A tyrosine stands out among the leucines, isoleucines and prolines of a largely hydrophobic site on the target, a DUF3858 domain-containing protein from Hymenobacter. The binder is a 64-residue miniprotein. All structures and binding effects described here are computed, not measured.

Target sequence: MATTAGHAQQSPAVAPADTARQLADTSNRSGYALGEVTTPESRLVKAYFPKSVNGFARSISFYYEHPEARPVPKVHTISVDKIRSMMVHEQYSETLVIGGKSLHLLAARLVDGPVELFNFAEARAVPLPIPIPGAALIPVLSIPYTNNRWFLRRGGELVEVKRSHFMEQLSQYLSTQPTLADRVRNNTEGYRYQDMVRIIGEYNQQQTAAGNTGN

Starting binder: GEVIMRLIKSEAIEMFKRFAELNGPDEKFLSKLRFARVEDKGRIYYDVIFPNKKIYDEFMDKLK

The starting design, which serves as the first lead, lays helix 1 across the target's strands. Binder residues I13 and F16 meet target I143, with F16 also reaching L128, while binder K17, A20 and E21 gather at the tyrosine, Y145. From the binder's sheet, F35 and Y46 cover target I130 and nearby residues.

## Design 1: L30→H

Binder L30, in helix 2, only grazes target V126. Modelled in complex with the target, the L30→H variant is seemingly a weaker binder, and the starting design remains the lead.

The histidine brushes V126 and P127 without engaging either. A polar ring may suit this nonpolar edge less well than leucine, though such faint contacts explain little.

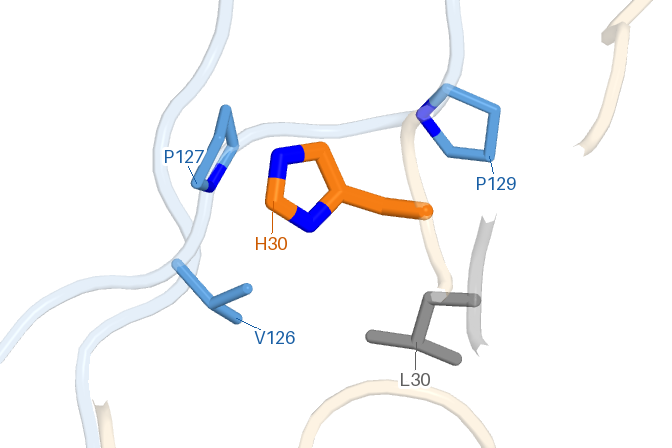
L30→H near target V126, P127 and P129, with the old side chain in gray, the new one in orange and target residues in blue. Dashes in these pictures mark polar contacts in a single prediction; the text counts only contacts that most of the models share.

## Design 2: A12→F/A20→G

Both positions lie in helix 1, where A12 makes no steady target contact and A20 rests against Y145. Per the model, A12→F/A20→G probably boosts affinity, and this design becomes the current lead.

F12 settles among target L128, I130, L141 and I143, whereas G20 only skims V126 and Y145. Elsewhere, binder R37 and D61 gain hydrogen bonds to target P131 and R192, while I13 loses I143 and E21 loses its bond to the T146 backbone. Burying an aromatic ring among aliphatic side chains is the likeliest source of the gain, although neither change is tested alone.

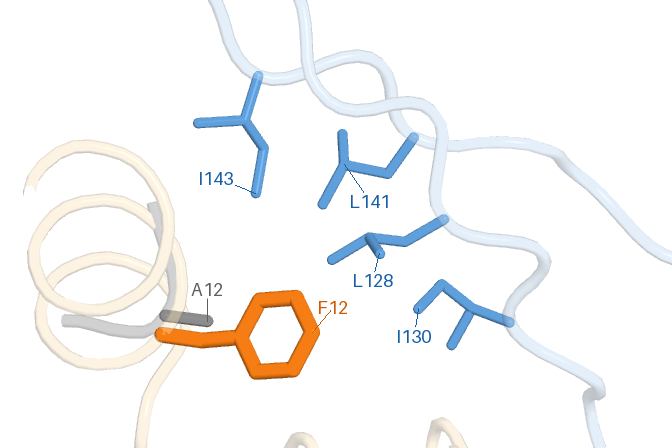
A12→F with target L128, I130, L141 and I143.

## Design 3: G20→D/N23→Q

In helix 1, G20 lies lightly against target V126 and Y145, and N23 just reaches R163. In the modelled complex, G20→D/N23→Q is strongly affinity-reducing, and it is set aside.

The variant cannot be placed reliably on the target, so its contacts are unknown. A carboxylate would be costly to bury beside V126 and Y145, but the glutamine may share responsibility.

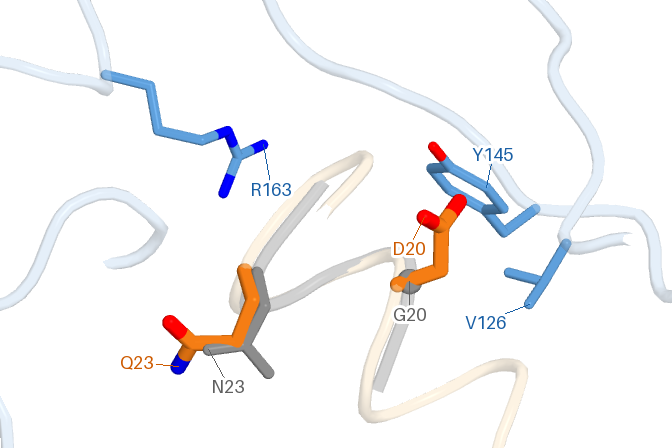
G20→D/N23→Q laid onto the earlier design's pose, with target V126, Y145 and R163.

## Design 4: R37→Q

Binder R37, in strand 2, leans on target I132 and forms a main-chain hydrogen bond with P131. Against the current lead, R37→Q likely ties on predicted binding, so the lead keeps its arginine.

Glutamine preserves both interactions. Neither calls for a positive charge, which probably explains the tolerance.

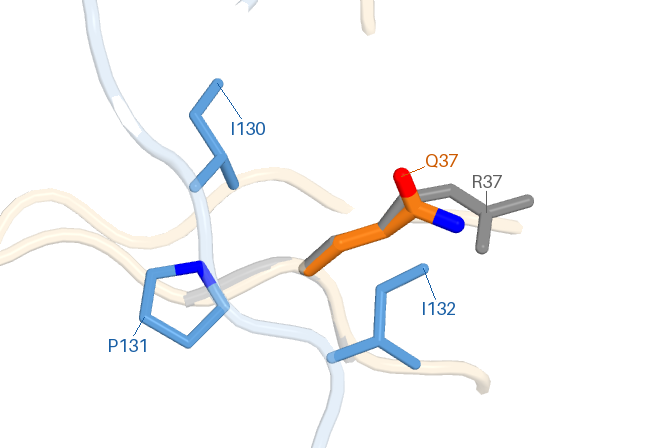
R37→Q with target I130, P131 and I132.

## Design 5: F35→M/D61→N

F35, in strand 2, covers target L128 and I130. D61, in helix 3, holds target R192 through a salt bridge and a backbone hydrogen bond. After F35→M/D61→N, the binder is expected to show a large loss in affinity, and the lead stands.

The binder shifts on the target. M35 touches L128, P129 and I138 and pairs its backbone with I130 and I132, but binder F12 loses I130 and F16 loses L128. The neutral N61 scarcely reaches R192. Either the disturbed hydrophobic cluster or the missing salt bridge could account for the loss.

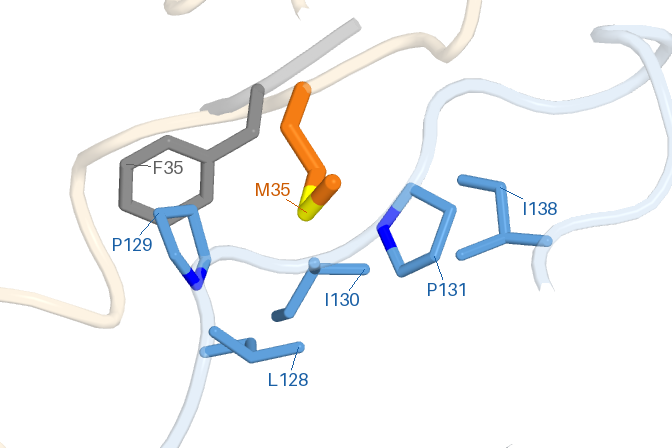
F35→M with target L128, P129, I130, P131 and I138.

## Design 6: F16→L/D61→E

F16, in helix 1, spans target L128 and I143, while D61 pairs with R192. The F16→L/D61→E variant appears in the model to be a much weaker binder and is dropped.

L16 touches the same residues, and E61 keeps the salt bridge, but the backbone hydrogen bond to R192 disappears and binder F12 loses I143. Leucine may fill the space less completely, or glutamate may be too long; the pair does not reveal which.

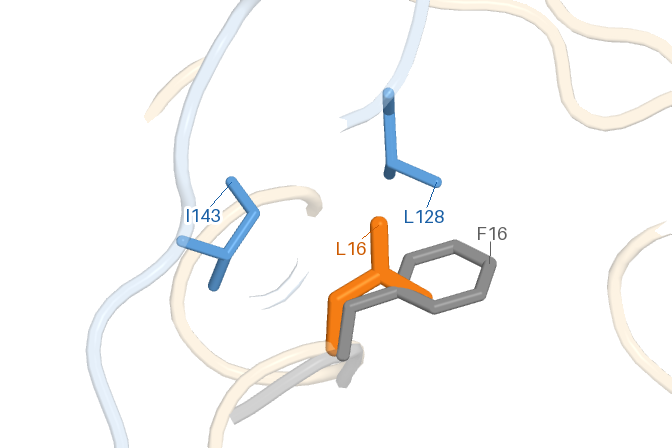
F16→L with target L128 and I143.

## Design 7: R37→M

This change puts a nonpolar chain in place of the arginine that meets target P131 and I132. According to the model, R37→M probably leaves affinity unaltered, and the lead is retained.

Methionine still lies against I132, although the main-chain bond to P131 is gone. Neither that bond nor the charge seems essential.

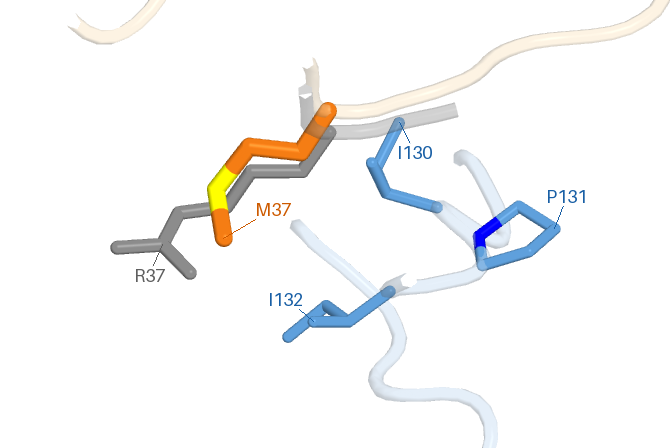
R37→M with target I130, P131 and I132.

## Design 8: F35→Q

Here an amide replaces the ring over target L128 and I130. F35→Q is computed to reduce affinity sharply and is not carried forward.

Q35 hydrogen-bonds to the backbone of target P129 and V140, and its main chain pairs with I130 and I132. The binder moves, however, taking F12 off I130 and L141, and F16 off I143. The new polar bonds apparently cannot repay the lost hydrophobic burial.

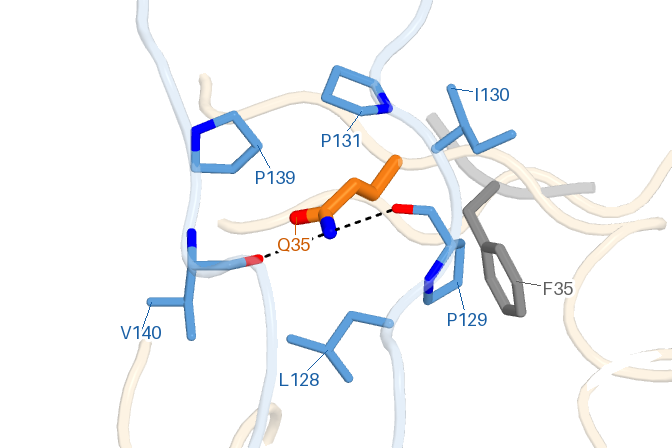
F35→Q with target L128, P129, I130, P131, P139 and V140.

## Design 9: F35→N

Asparagine offers a shorter amide where F35 meets target L128 and I130. On predicted binding, F35→N likely loses to the current lead by a wide margin, so the phenylalanine stays.

N35 finds no lasting partner on the target. Binder F12 again loses I130, and R37 lets go of P131 and I132, suggesting that the ring at 35 also supports its neighbours' contacts.

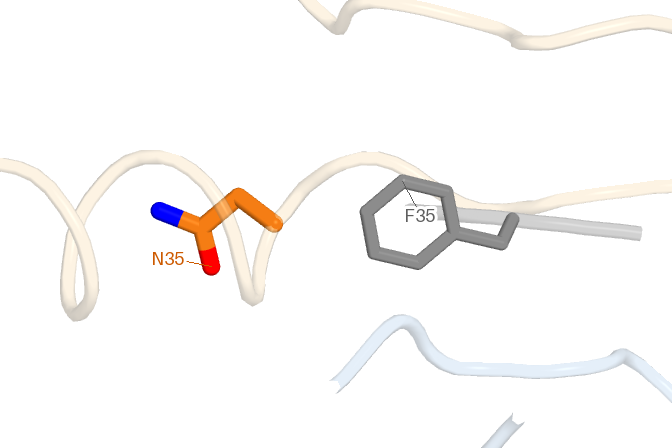
F35→N, with the old binder laid onto the new pose.

## Design 10: F35→L

Leucine keeps the side chain facing target L128 and I130 hydrophobic but removes the ring. After F35→L, the model anticipates a steep fall in affinity, and the lead is unchanged.

L35 reaches L128, P129 and I138 in a displaced pose, while F12 parts from I130 and L141, and F16 from L128. Hydrophobicity alone seems insufficient to hold the original arrangement.

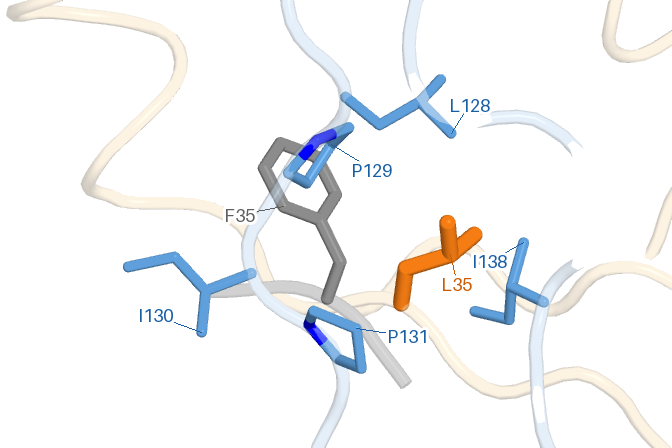
F35→L with target L128, P129, I130, P131 and I138.

## Design 11: F35→W

Tryptophan enlarges the aromatic group that sits on target L128 and I130. Modelled with the target, the F35→W variant is seemingly a far weaker binder and is discarded.

The binder shifts again, with W35 touching P129, P131 and I138 and hydrogen-bonding to the P129 backbone. Every replacement tried at 35 separates binder F12 from target I130, so phenylalanine's particular size and shape probably keep the cluster together.

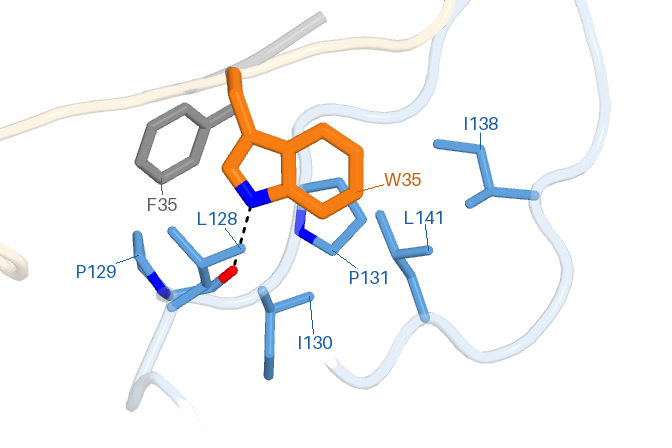
F35→W with target L128, P129, I130, P131, I138 and L141.

## Design 12: N23→W/D61→Q

N23 sits at the fringe of target R163, and D61 forms the salt bridge with R192. Per the model, N23→W/D61→Q probably lowers affinity, leaving the lead in place.

W23 makes no more of R163 than asparagine does. Q61 has no steady contact, and binder K64 slips off target E189. Loss of this polar attachment is a plausible cause, though the tryptophan cannot be excluded.

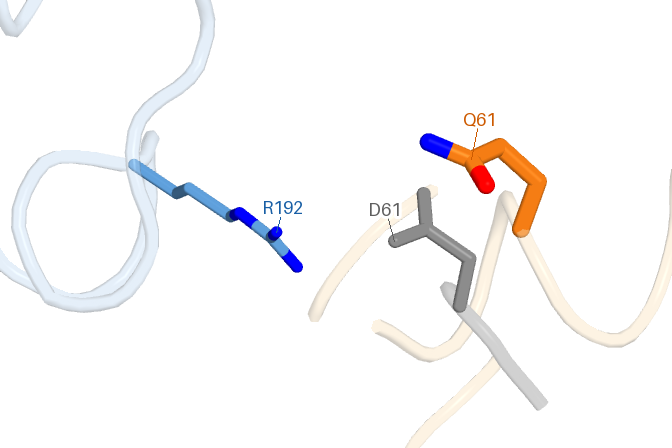
D61→Q with target R192.

## Design 13: P25→W/R37→I

Binder P25, in the loop after helix 1, brushes target R124 and Y145, while R37 meets P131 and I132. In the computed complex, P25→W/R37→I is affinity-neutral, and neither change is kept.

W25 lies against P127 and makes a backbone hydrogen bond to Y145. I37 trades the arginine's contacts for one with I130. The changes may offset each other, or both positions may simply be permissive.

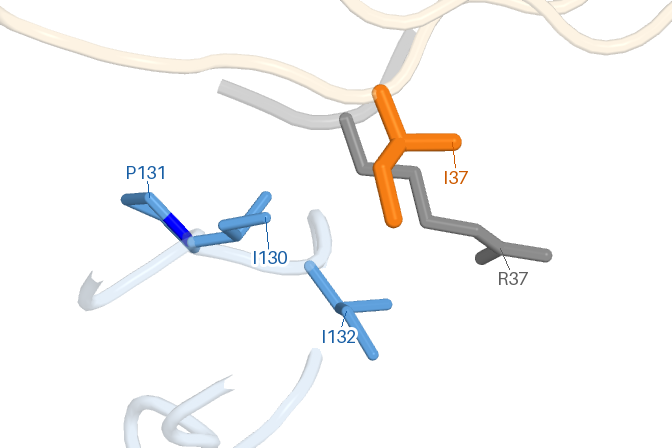
R37→I with target I130, P131 and I132.

## Design 14: K17→R/G20→F

In the current lead, K17 only skims target I143, P144 and Y145, and G20 has little contact with V126 and Y145. K17→R/G20→F likely wins on predicted binding and becomes the new lead.

R17 lies against Y145, and F20 fills the space among V126, L128, I143 and Y145. Binder I13 now engages L141 and I143, and P25 meets V126, though E21 leaves Y145. The added ring plausibly extends the hydrophobic cluster along helix 1, but its effect is not separated from the arginine's.

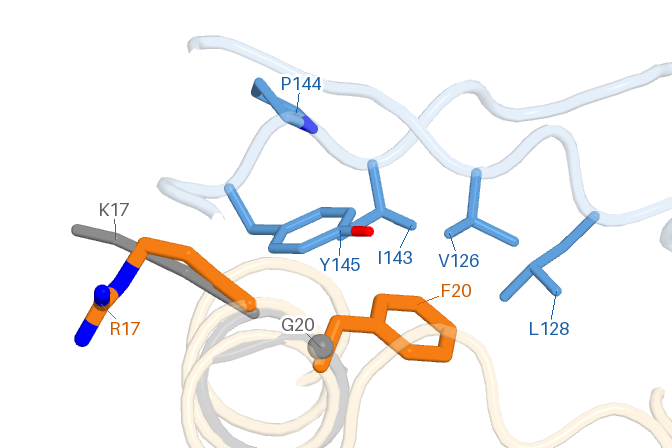
K17→R/G20→F with target V126, L128, I143, P144 and Y145.

## Design 15: L22→N

L22, in helix 1, touches target Q194 and makes a backbone hydrogen bond to R163. After L22→N, the binder is predicted to gain affinity over the current lead, and the change is carried forward.

N22 keeps both interactions. Elsewhere, binder K64 gains a salt bridge with target E189, and E21 loses a backbone bond to Q194. A small amide may suit these polar neighbours better than leucine, but the local contacts do not show why.

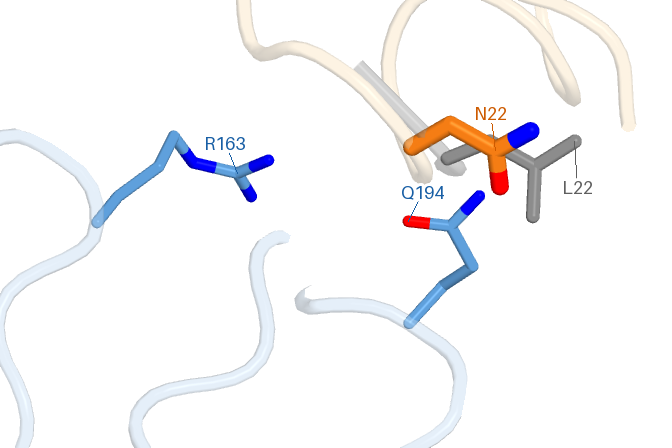
L22→N with target R163 and Q194.

## Design 16: N22→K

Lysine brings length and positive charge to the position where N22 meets target R163 and Q194. The modelled N22→K variant is seemingly a weaker binder, so the asparagine remains.

The contacts are again the same. Repulsion from R163 is a possible reason, consistent with a preference for a small, neutral polar residue.

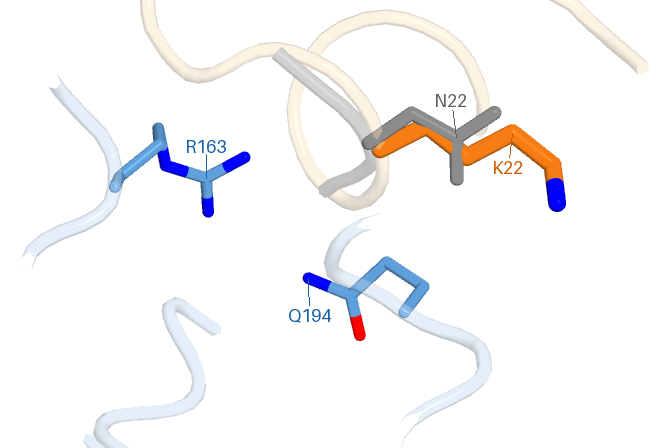
N22→K with target R163 and Q194.

## The resulting binder

Design 15 is the best overall, carrying A12→F/K17→R/A20→F/L22→N relative to the start. It is predicted to bind far better than the starting design, and its interface is modelled with confidence.

Final binder: GEVIMRLIKSEFIEMFRRFFENNGPDEKFLSKLRFARVEDKGRIYYDVIFPNKKIYDEFMDKLK

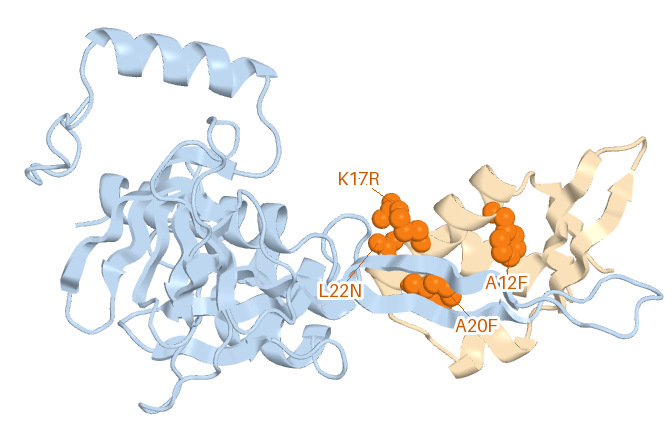
The whole final complex, with the target in pale blue, the binder in pale orange and side chains that differ from the start as orange spheres.

## What the target wants

The predictions favor broad hydrophobic coverage of target V126, L128, I130, L141, I143 and Y145. Binder F12, F16 and F20 supply it from one face of helix 1, supported by I13 and by R17 against Y145, although these positions are changed only in pairs or not at all. F35 and Y46 cover I130 from the sheet. The evidence is clearest at 35, where polar, aliphatic and larger aromatic replacements all fare much worse than phenylalanine.

At the polar margin, the predictions favor asparagine at 22, beside target R163 and Q194, and retaining D61 opposite R192, though that aspartate is never changed alone. Binder K64 adds a salt bridge to E189, and position 37 tolerates varied side chains. Best avoided are lysine at 22, histidine at 30, probably aspartate at 20, and changes that buy new hydrogen bonds by pulling the phenylalanines off their hydrophobic partners.